# Tuning a nanobody against ribosomal-protein-serine acetyltransferase

The starting design is a 122-residue nanobody that reaches into its target, a ribosomal-protein-serine acetyltransferase from Gammaproteobacteria, mainly through its CDR3 loop. All structures and binding outcomes here are computed, and none has been measured.

Target sequence: MTETIKVSESLELHAVAESHVTPLYQLICKNKTWLQQSLNWPQFVQSEEDTRKTVQGNVMLHQRGYAKMFMIFKEDELIGVISFNRIEPLNKTAEIGYWLDESHPGAGDHFSGAAGIDSSLRSVW

Starting nanobody: QVQLAESGGGLVQAGGSLRLSCAASGRIPSDALMGWFRQAPGKERDFVAGIKFADGKTYYADSVKGRFTITRDNYKNTLYLQMDSLKPEDTAVYYCKGDTRGNSYVNSDVVWGQGTLVTVSS

In silico complex, binder last:
């Protein structure tokens, strides 16, 4: 089964998997205009195959611990992405980034300050 | 650290052509996202064209498709933008941009060149 981290009663993180390609591509397309305002990578997402290649690469990175990419689910709905990059296990540091579907802004409160999130995310390294 | 330097800008008549170059001084990762952006006076920087180094796939803004071509020369460590059928609306400062961490789908690790001015007169 996919690695899962429970953030709250309604929010879970699911480790990136091939089954996420289609819904992730659709989510990116829905949010592309505002994502492009501050990020470079959305310009490189122009077909589902672009997302498939990125997902497949991140599955390998996740398995090896170099980077960890998680899909953010609200119940059964994919609503965002959170990734831990440049993971340094000896120092227990990582670069963390996330974004949420523009129609779900309240979910962000769980990632910015909740003590339970911090505890749950320690398993990343 | 990678540094980027653009060249090839100048004044050209509408319908003409220019070729921009972006020379890198340093190692560009094999999975980098490289590209060109432009900024017209009073406007924000807009995406023009990109190339994904991992597989060589190219990407274009709708406004330049069929007129502009992005290419890469690994031997010279240089990125090119061939601009054909130029219009006055293409007048802008053109910037080369590199991103060495865009594969995360959450972050970018960006370096910019200093820009080169392209002016297209009618």
């Amino acid at each position: 089964m996919t690695e899962t981290i429970k953030v709250s009663e309604s929010l879970e993180l699911h480790a990136v998997a091939e089954s996420h390609v289609t819904p992730l591509y659709q989510l990116i397309c829905k949010n592309k205009t505002w994502l492009q305002q501050s990020l470079n990578w959305p310009q490189f997402v122009q077909s589902e195959e672009d997302t498939r290649k990125t997902v497949q690469g991140n599955v390998m990175l996740h398995q090896r611990g170099y980077a960890k990419m998680f899909m953010i689910f609200k119940e059964d709905e994919l609503i965002g992405v959170i990734s831990f990059n440049r993971i340094e296990p000896l120092n227990k540091t990582a670069e963390i980034g996330y974004w949420l579907d523009e129609s779900h802004p309240g979910a962000g409160d769980h990632f910015s300050g909740a003590a339970g999130i911090d505890s749950s995310l320690r398993s990343v390294w | 650290q990678v540094q980027l330097a653009e060249s090839g800008g100048g004044l050209v008549q509408a319908g003409g052509s220019l070729r921009l170059s972006c020379a890198a001084s340093g190692r560009i990762p094999s999975d980098a996202l490289m590209g060109w952006f432009r900024q017209a006076p009073g406007k924000e920087r807009d995406f023009v064209a990109g190339i994904k180094f991992a597989d060589g796939k190219t990407y274009y803004a709708d406004s330049v498709k069929g007129r502009f071509t992005i290419t890469r020369d690994n031997y010279k460590n240089t990125l090119y933008l061939q601009m054909d059928s130029l219009k006055p609306e293409d007048t802008a400062v053109y910037y080369c941009k590199g991103d060495t961490r865009g594969n995360s789908y959450v972050n970018s690790d960006v370096v910019w060149g200093q820009g080169t001015l392209v002016t297209v007169s009618s």

Residues are numbered sequentially along each chain, not by an antibody scheme. In CDR3, Y105 sits in a largely hydrophobic target pocket, while V106 lies against the target's strands. L33 in CDR1 and Y59 in CDR2 both meet target F44, and binder D55 and K57 form salt bridges with target K53 and D50. Each round modifies the incumbent, the best design so far.

1. Q: Binder V106 rests against target V81, I82, S83, G97 and Y98. What does V106T do? A: Predicted affinity is lower, so valine stays. Threonine keeps most of those neighbors and hydrogen bonds to target S83, but binder D55 and K57 lose their salt bridges, and Y59 its hydrogen bond to target D50. The cost may lie in a shift that loosens CDR2.

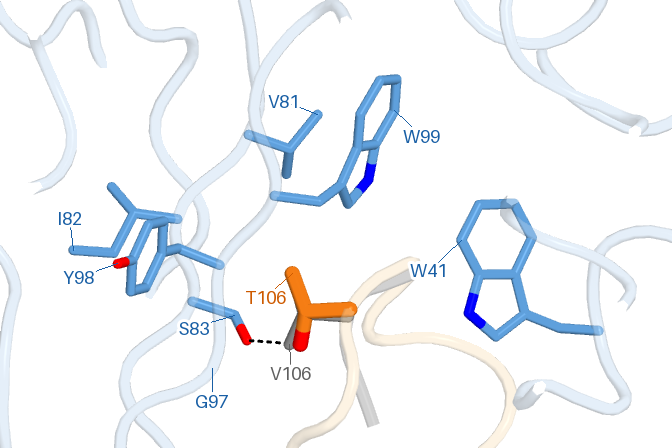
V106T near target V81, S83 and Y98, with the old side chain gray, the new one orange and target residues blue. These views use one predicted model apiece and draw its polar contacts as dashes; the text goes by what most predictions agree on, which may be fewer bonds.

2. Q: Binder Y105 fills the pocket around target L24, W41 and M69 and hydrogen bonds to T51, while binder N107 only grazes the target. How does Y105F/N107T fare? A: The pair is predicted to be damaging and is dropped. No reliable binding arrangement emerges. Phenylalanine lacks tyrosine's hydroxyl, a plausible cause, but the two substitutions cannot be separated here.

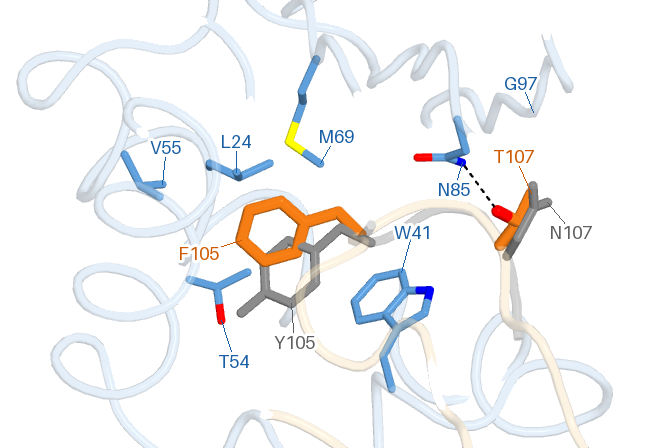
Y105F/N107T with target L24, W41, T54, M69 and N85.

3. Q: Binder D99 touches target N40 and hydrogen bonds to it. What happens with D99L? A: Predicted affinity falls, and the incumbent stands. Leucine contacts target N40 and W41 without that hydrogen bond, while binder L33 loses touch with W41. A short polar side chain may suit this spot better than a greasy one that competes with its neighbors.

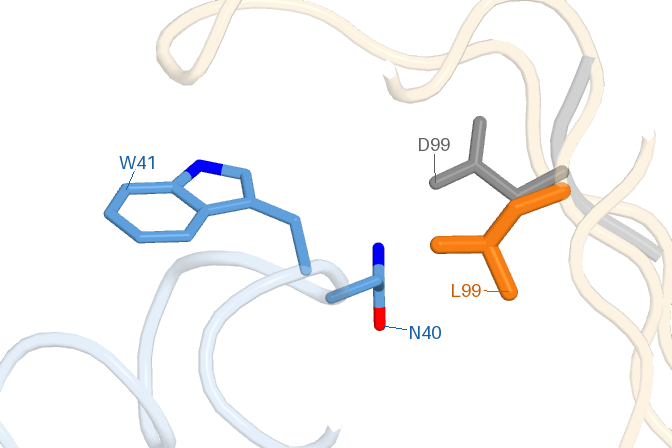
D99L beside target N40 and W41.

4. Q: Binder N107 brushes target W41, N85, I96 and G97. Does N107L make a difference? A: It is predicted to be tolerated, with affinity about the same, and is not adopted. Leucine settles against target N85, while binder S104 loses a backbone hydrogen bond to target S83. The gain and loss may cancel.

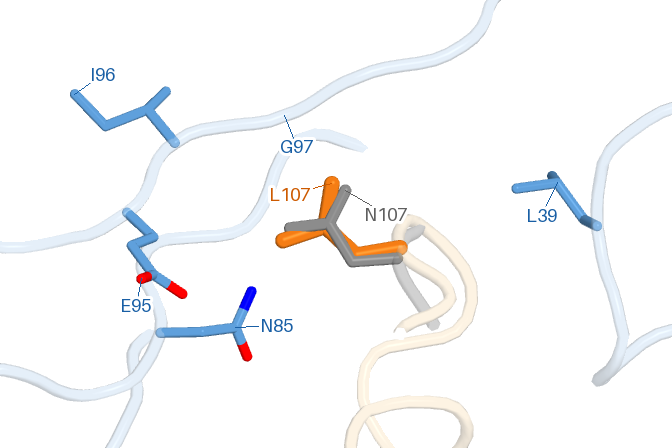
N107L among target L39, N85, E95, I96 and G97.

5. Q: Binder Y59 lies against target F44, Q46 and D50, with a hydrogen bond to D50. What comes of Y59W? A: Predicted affinity is much lower, so tyrosine remains. The variant cannot be placed on the target with confidence. Tryptophan is larger and has no hydroxyl, so it probably cannot reproduce tyrosine's combination of ring contact and hydrogen bonding.

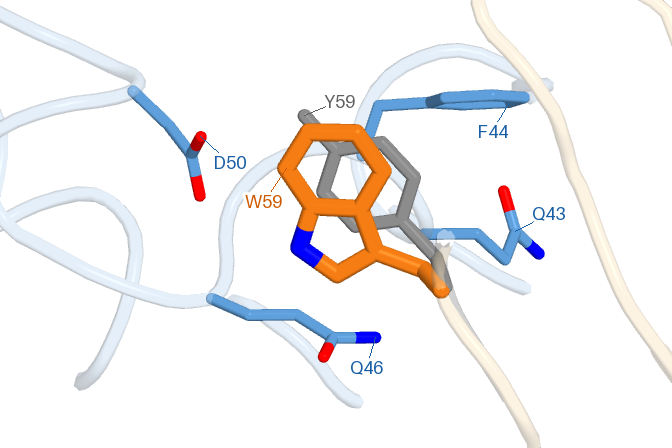
Y59W overlaid on the earlier design's pose, with target Q43, F44, Q46 and D50.

6. Q: Binder G102 has only a glancing contact with target W41. What if G102M gives it a side chain? A: The substitution is predicted to be damaging and is set aside. Methionine reaches target L61 and A67, and binder S104 gains a hydrogen bond to target N85. These additions do not explain the decline; the loop may depend on glycine's backbone freedom.

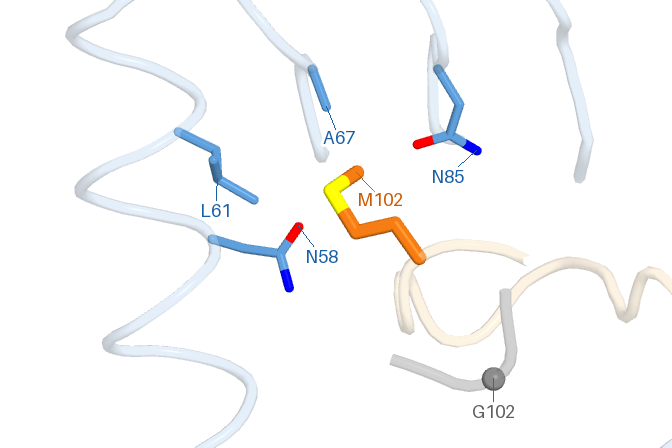
G102M with target N58, L61, A67 and N85, the old binder overlaid on the new pose.

7. Q: Binder N103 makes a backbone hydrogen bond to target N58, and binder V106 still lies on the strands. What does N103Y/V106T do? A: Predicted affinity is higher, and both substitutions enter the incumbent. Y103 keeps the backbone bond and adds contact with target L61, while T106 touches target V81, I82, G97, Y98 and W99. Since V106T alone is unfavorable in round 1, the gain seems to need the tyrosine, perhaps because its ring covers the hydrophobic L61.

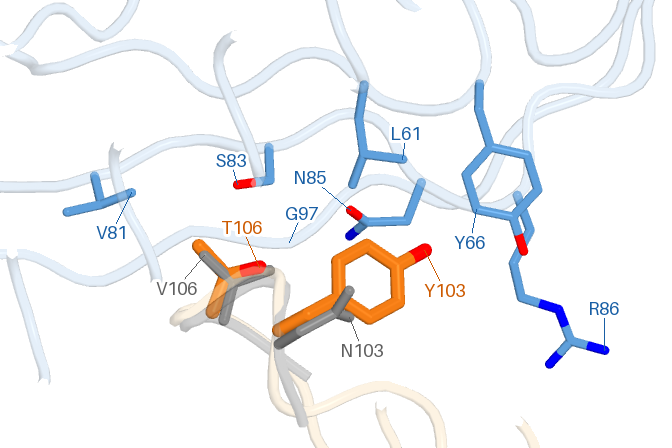
N103Y/V106T with target L61, Y66, V81, S83, N85 and G97.

8. Q: Binder S104 skims target M69, V81, S83 and N85, next to Y105 in its pocket. How does S104G/Y105L compare? A: Predicted affinity drops sharply, and neither change is kept. The modelled complex is too uncertain to give contacts. Leucine probably underfills the pocket and glycine may slacken the loop, but their shares of the loss are unknown.

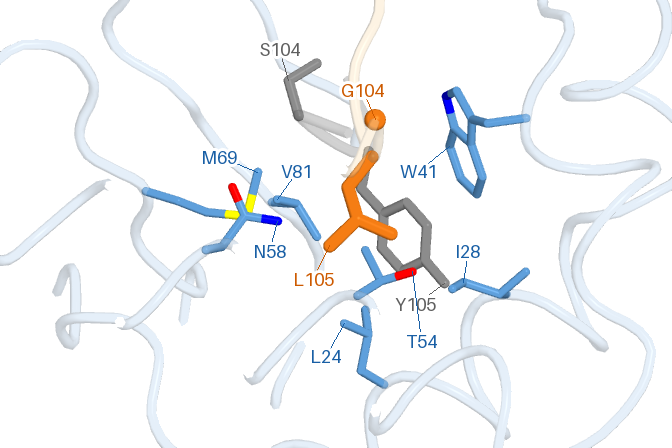
S104G/Y105L with target L24, I28, W41, N58, M69 and V81.

9. Q: Binder Y105 contacts target L24, I28, W41, V45, T51, T54 and M69. What is the effect of Y105V alone? A: It is predicted to be severely damaging, leaving the incumbent unchanged. No trustworthy placement is found. This time the loss belongs to position 105: valine is likely too short to fill the pocket, and its side chain cannot hydrogen bond to target T51.

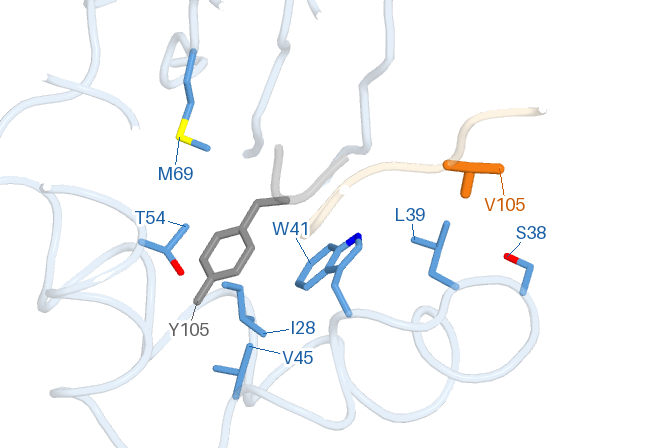
Y105V overlaid on the earlier design's pose, with target I28, W41, V45, T54 and M69.

10. Q: Binder D99 hydrogen bonds to target N40. What does D99E, with the same charge and an extra carbon, bring? A: Lower predicted affinity, so aspartate stays. Glutamate touches target L39 and N40 and bonds to the backbone of N40 and W41, but binder K57 and Y59 lose their hold on target D50. The longer side chain may reposition the nanobody at CDR2's expense.

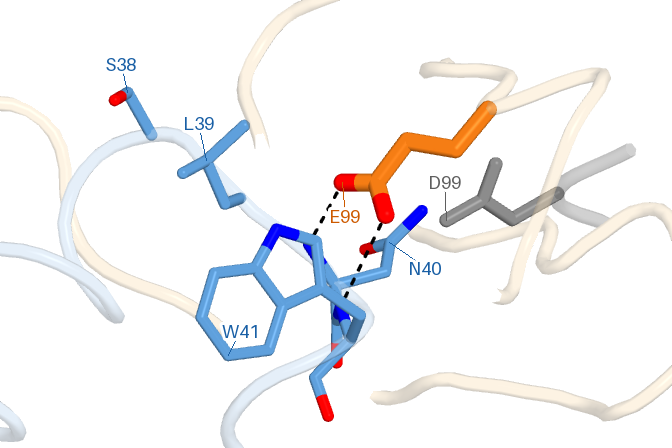
D99E beside target S38, L39, N40 and W41.

11. Q: Binder T106 nestles against target V81, I82, G97, Y98 and W99. How does the site respond to T106H? A: Predicted affinity is far lower, and threonine is retained. Histidine gives up target V81 and I82 for S83 and N85, hydrogen bonding to the latter. Binder S108 also loses its contacts with target L39 and N40. The ring appears too large for threonine's niche.

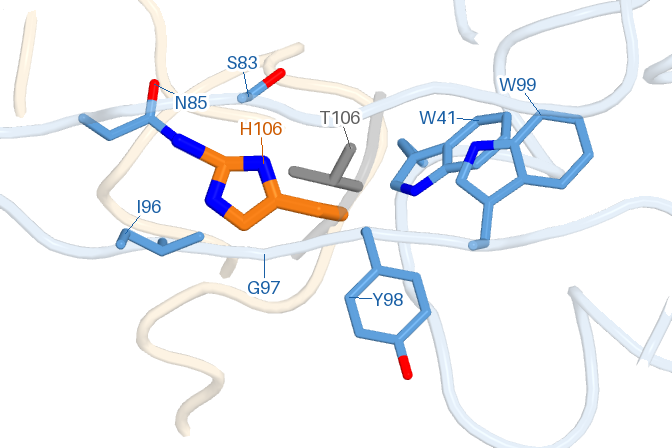
T106H among target W41, S83, N85, G97, Y98 and W99.

12. Q: Binder D109 forms a salt bridge with target R86. What follows from D109W? A: The change is predicted to be strongly damaging and is discarded. There is no dependable model of the bound variant, so contacts cannot give the cause. From this round alone, either the lost charge or the added aromatic bulk could be responsible.

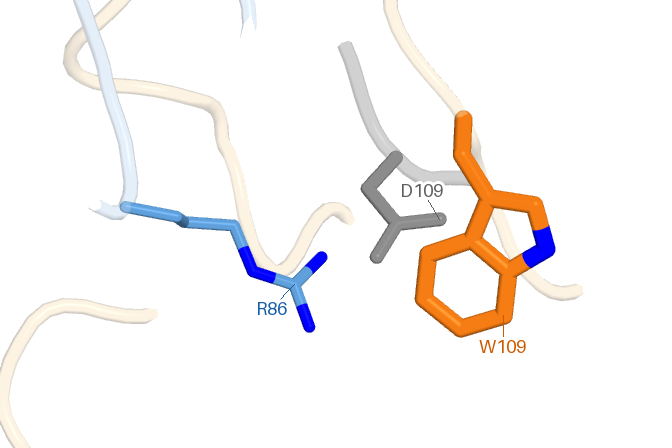
D109W overlaid on the earlier design's pose, beside target R86.

13. Q: Binder T106 sits between target V81 and I82 and the stretch from G97 to W99. What about T106Y? A: Predicted affinity falls steeply, and the incumbent holds. Like histidine, tyrosine meets target S83 and hydrogen bonds to N85 while abandoning V81, I82 and W99. Both rings seem to be diverted from a space that suits a small, branched side chain.

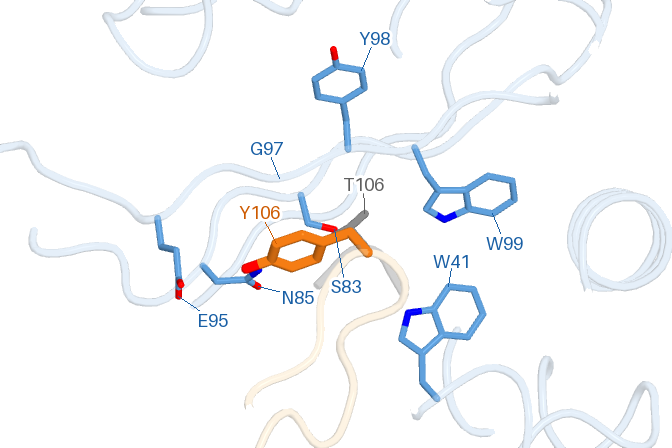
T106Y among target S83, N85, E95, G97, Y98 and W99.

14. Q: Binder L33 leans on the aromatic rings of target W41 and F44. Where does L33D lead? A: To much lower predicted affinity, so leucine stays. Aspartate keeps contact with F44 but loses W41. Placing a charge against this hydrophobic patch probably costs it water interactions that the rings cannot replace.

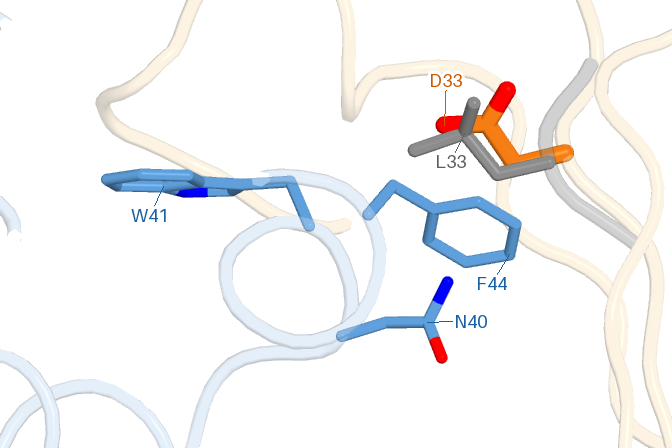
L33D beside target N40, W41 and F44.

15. Q: Binder G102 just brushes target W41. How does G102S turn out? A: It is predicted to be highly damaging and is not kept. Serine makes the same faint contact, while binder Y59 and S108 lose packing against target D50 and L39, respectively. With methionine also unfavorable, the likeliest reading is that the loop needs a shape that glycine adopts most easily.

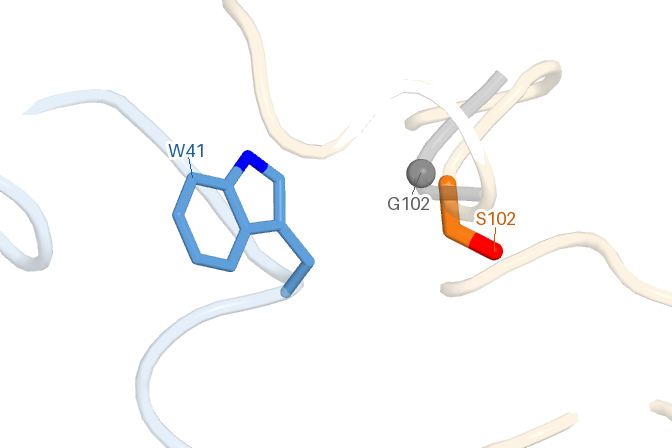
G102S beside target W41.

16. Q: Binder D109 pairs with the positively charged target R86. What happens when D109K reverses its charge? A: The substitution is predicted to be advantageous and joins the incumbent. Lysine has no persistent target contact, so the contacts do not explain the gain. The salt bridge appears dispensable, which suggests that tryptophan's trouble in round 12 comes from its bulk or hydrophobicity.

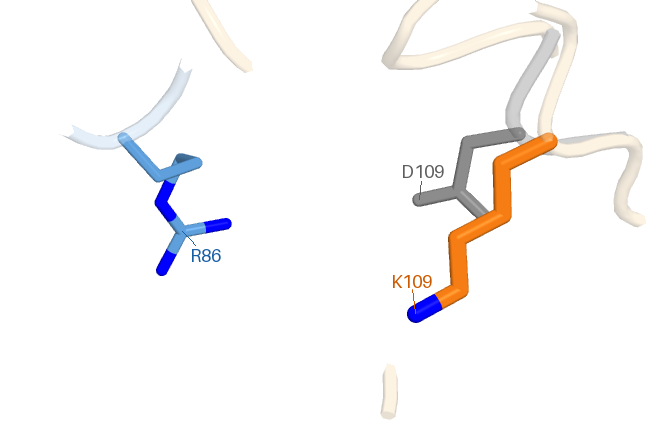
D109K with target R86.

17. Q: Binder Y59 now hydrogen bonds to target D50 and the backbone of F44, while binder T106 lies on the strands and bonds to target S83. What does Y59N/T106N do? A: Predicted affinity is far lower, and the pair is rejected. The nanobody's position becomes uncertain. Asparagine offers neither tyrosine's ring nor threonine's methyl group, so both sites may lose packing, though neither substitution can be singled out.

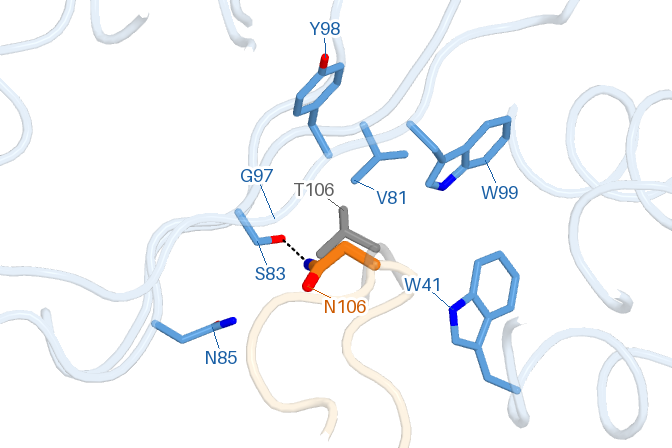
T106N among target W41, V81, S83, G97, Y98 and W99.

18. Q: Binder K97 touches target N40 and hydrogen bonds to it. What is the result of K97S? A: Predicted affinity is higher, making this the new incumbent. Serine hardly reaches N40, but framework residues F37 and F47 gain contacts with target N40 and F44, respectively, and binder D55 regains its salt bridge to target K53. Binder K52 and D99 lose hydrogen bonds. Removing the long lysine may let the framework settle closer, outweighing those losses.

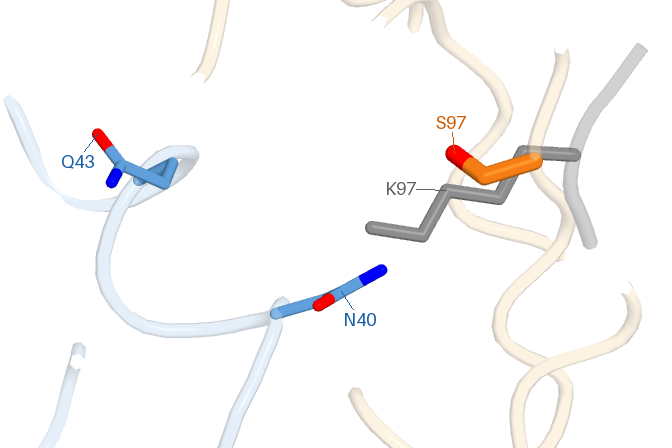
K97S near target N40 and Q43.

The best design overall carries K97S/N103Y/V106T/D109K. Its predicted affinity is much higher than the starting design's, and its interface is modelled with confidence.

Final nanobody: QVQLAESGGGLVQAGGSLRLSCAASGRIPSDALMGWFRQAPGKERDFVAGIKFADGKTYYADSVKGRFTITRDNYKNTLYLQMDSLKPEDTAVYYCSGDTRGYSYTNSKVVWGQGTLVTVSS

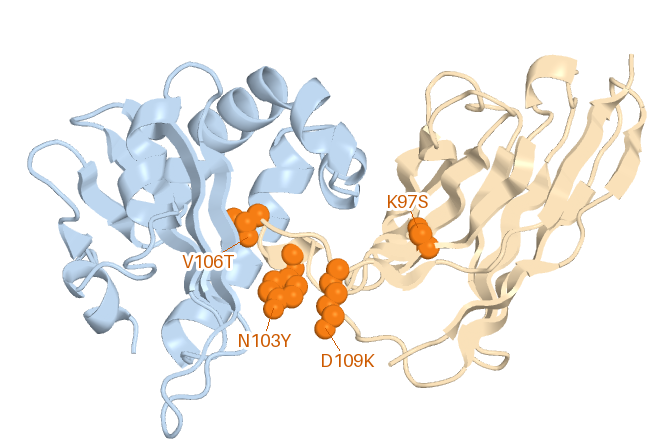
The whole final complex, with the target pale blue, the binder pale orange and side chains that differ from the start as orange spheres.

So what does this target want from a binder? The predictions favor a tyrosine at binder position 105, filling the pocket around target L24, I28, W41 and M69 and hydrogen bonding to T51. Beside it, position 106 suits a small, branched residue against the strands. Valine does better in the starting design, while threonine is carried forward together with Y103, whose ring reaches target L61. A second patch, around target F44, favors hydrophobic leucine at binder position 33 and tyrosine at 59, with binder D55 and K57 supplying matching charges nearby.

Around target N40, the predictions prefer short side chains, serine at binder position 97 and aspartate at 99, with framework F37 and W112 also meeting N40. They favor glycine at 102, and lysine over aspartate or tryptophan at 109. They argue against smaller aliphatic residues at 105, rings at 106, tryptophan at 59 and a negative charge at 33. An added hydrogen bond is no guarantee of higher predicted affinity, especially when it comes with the loss of packing on the strands or of CDR2's hold on target D50.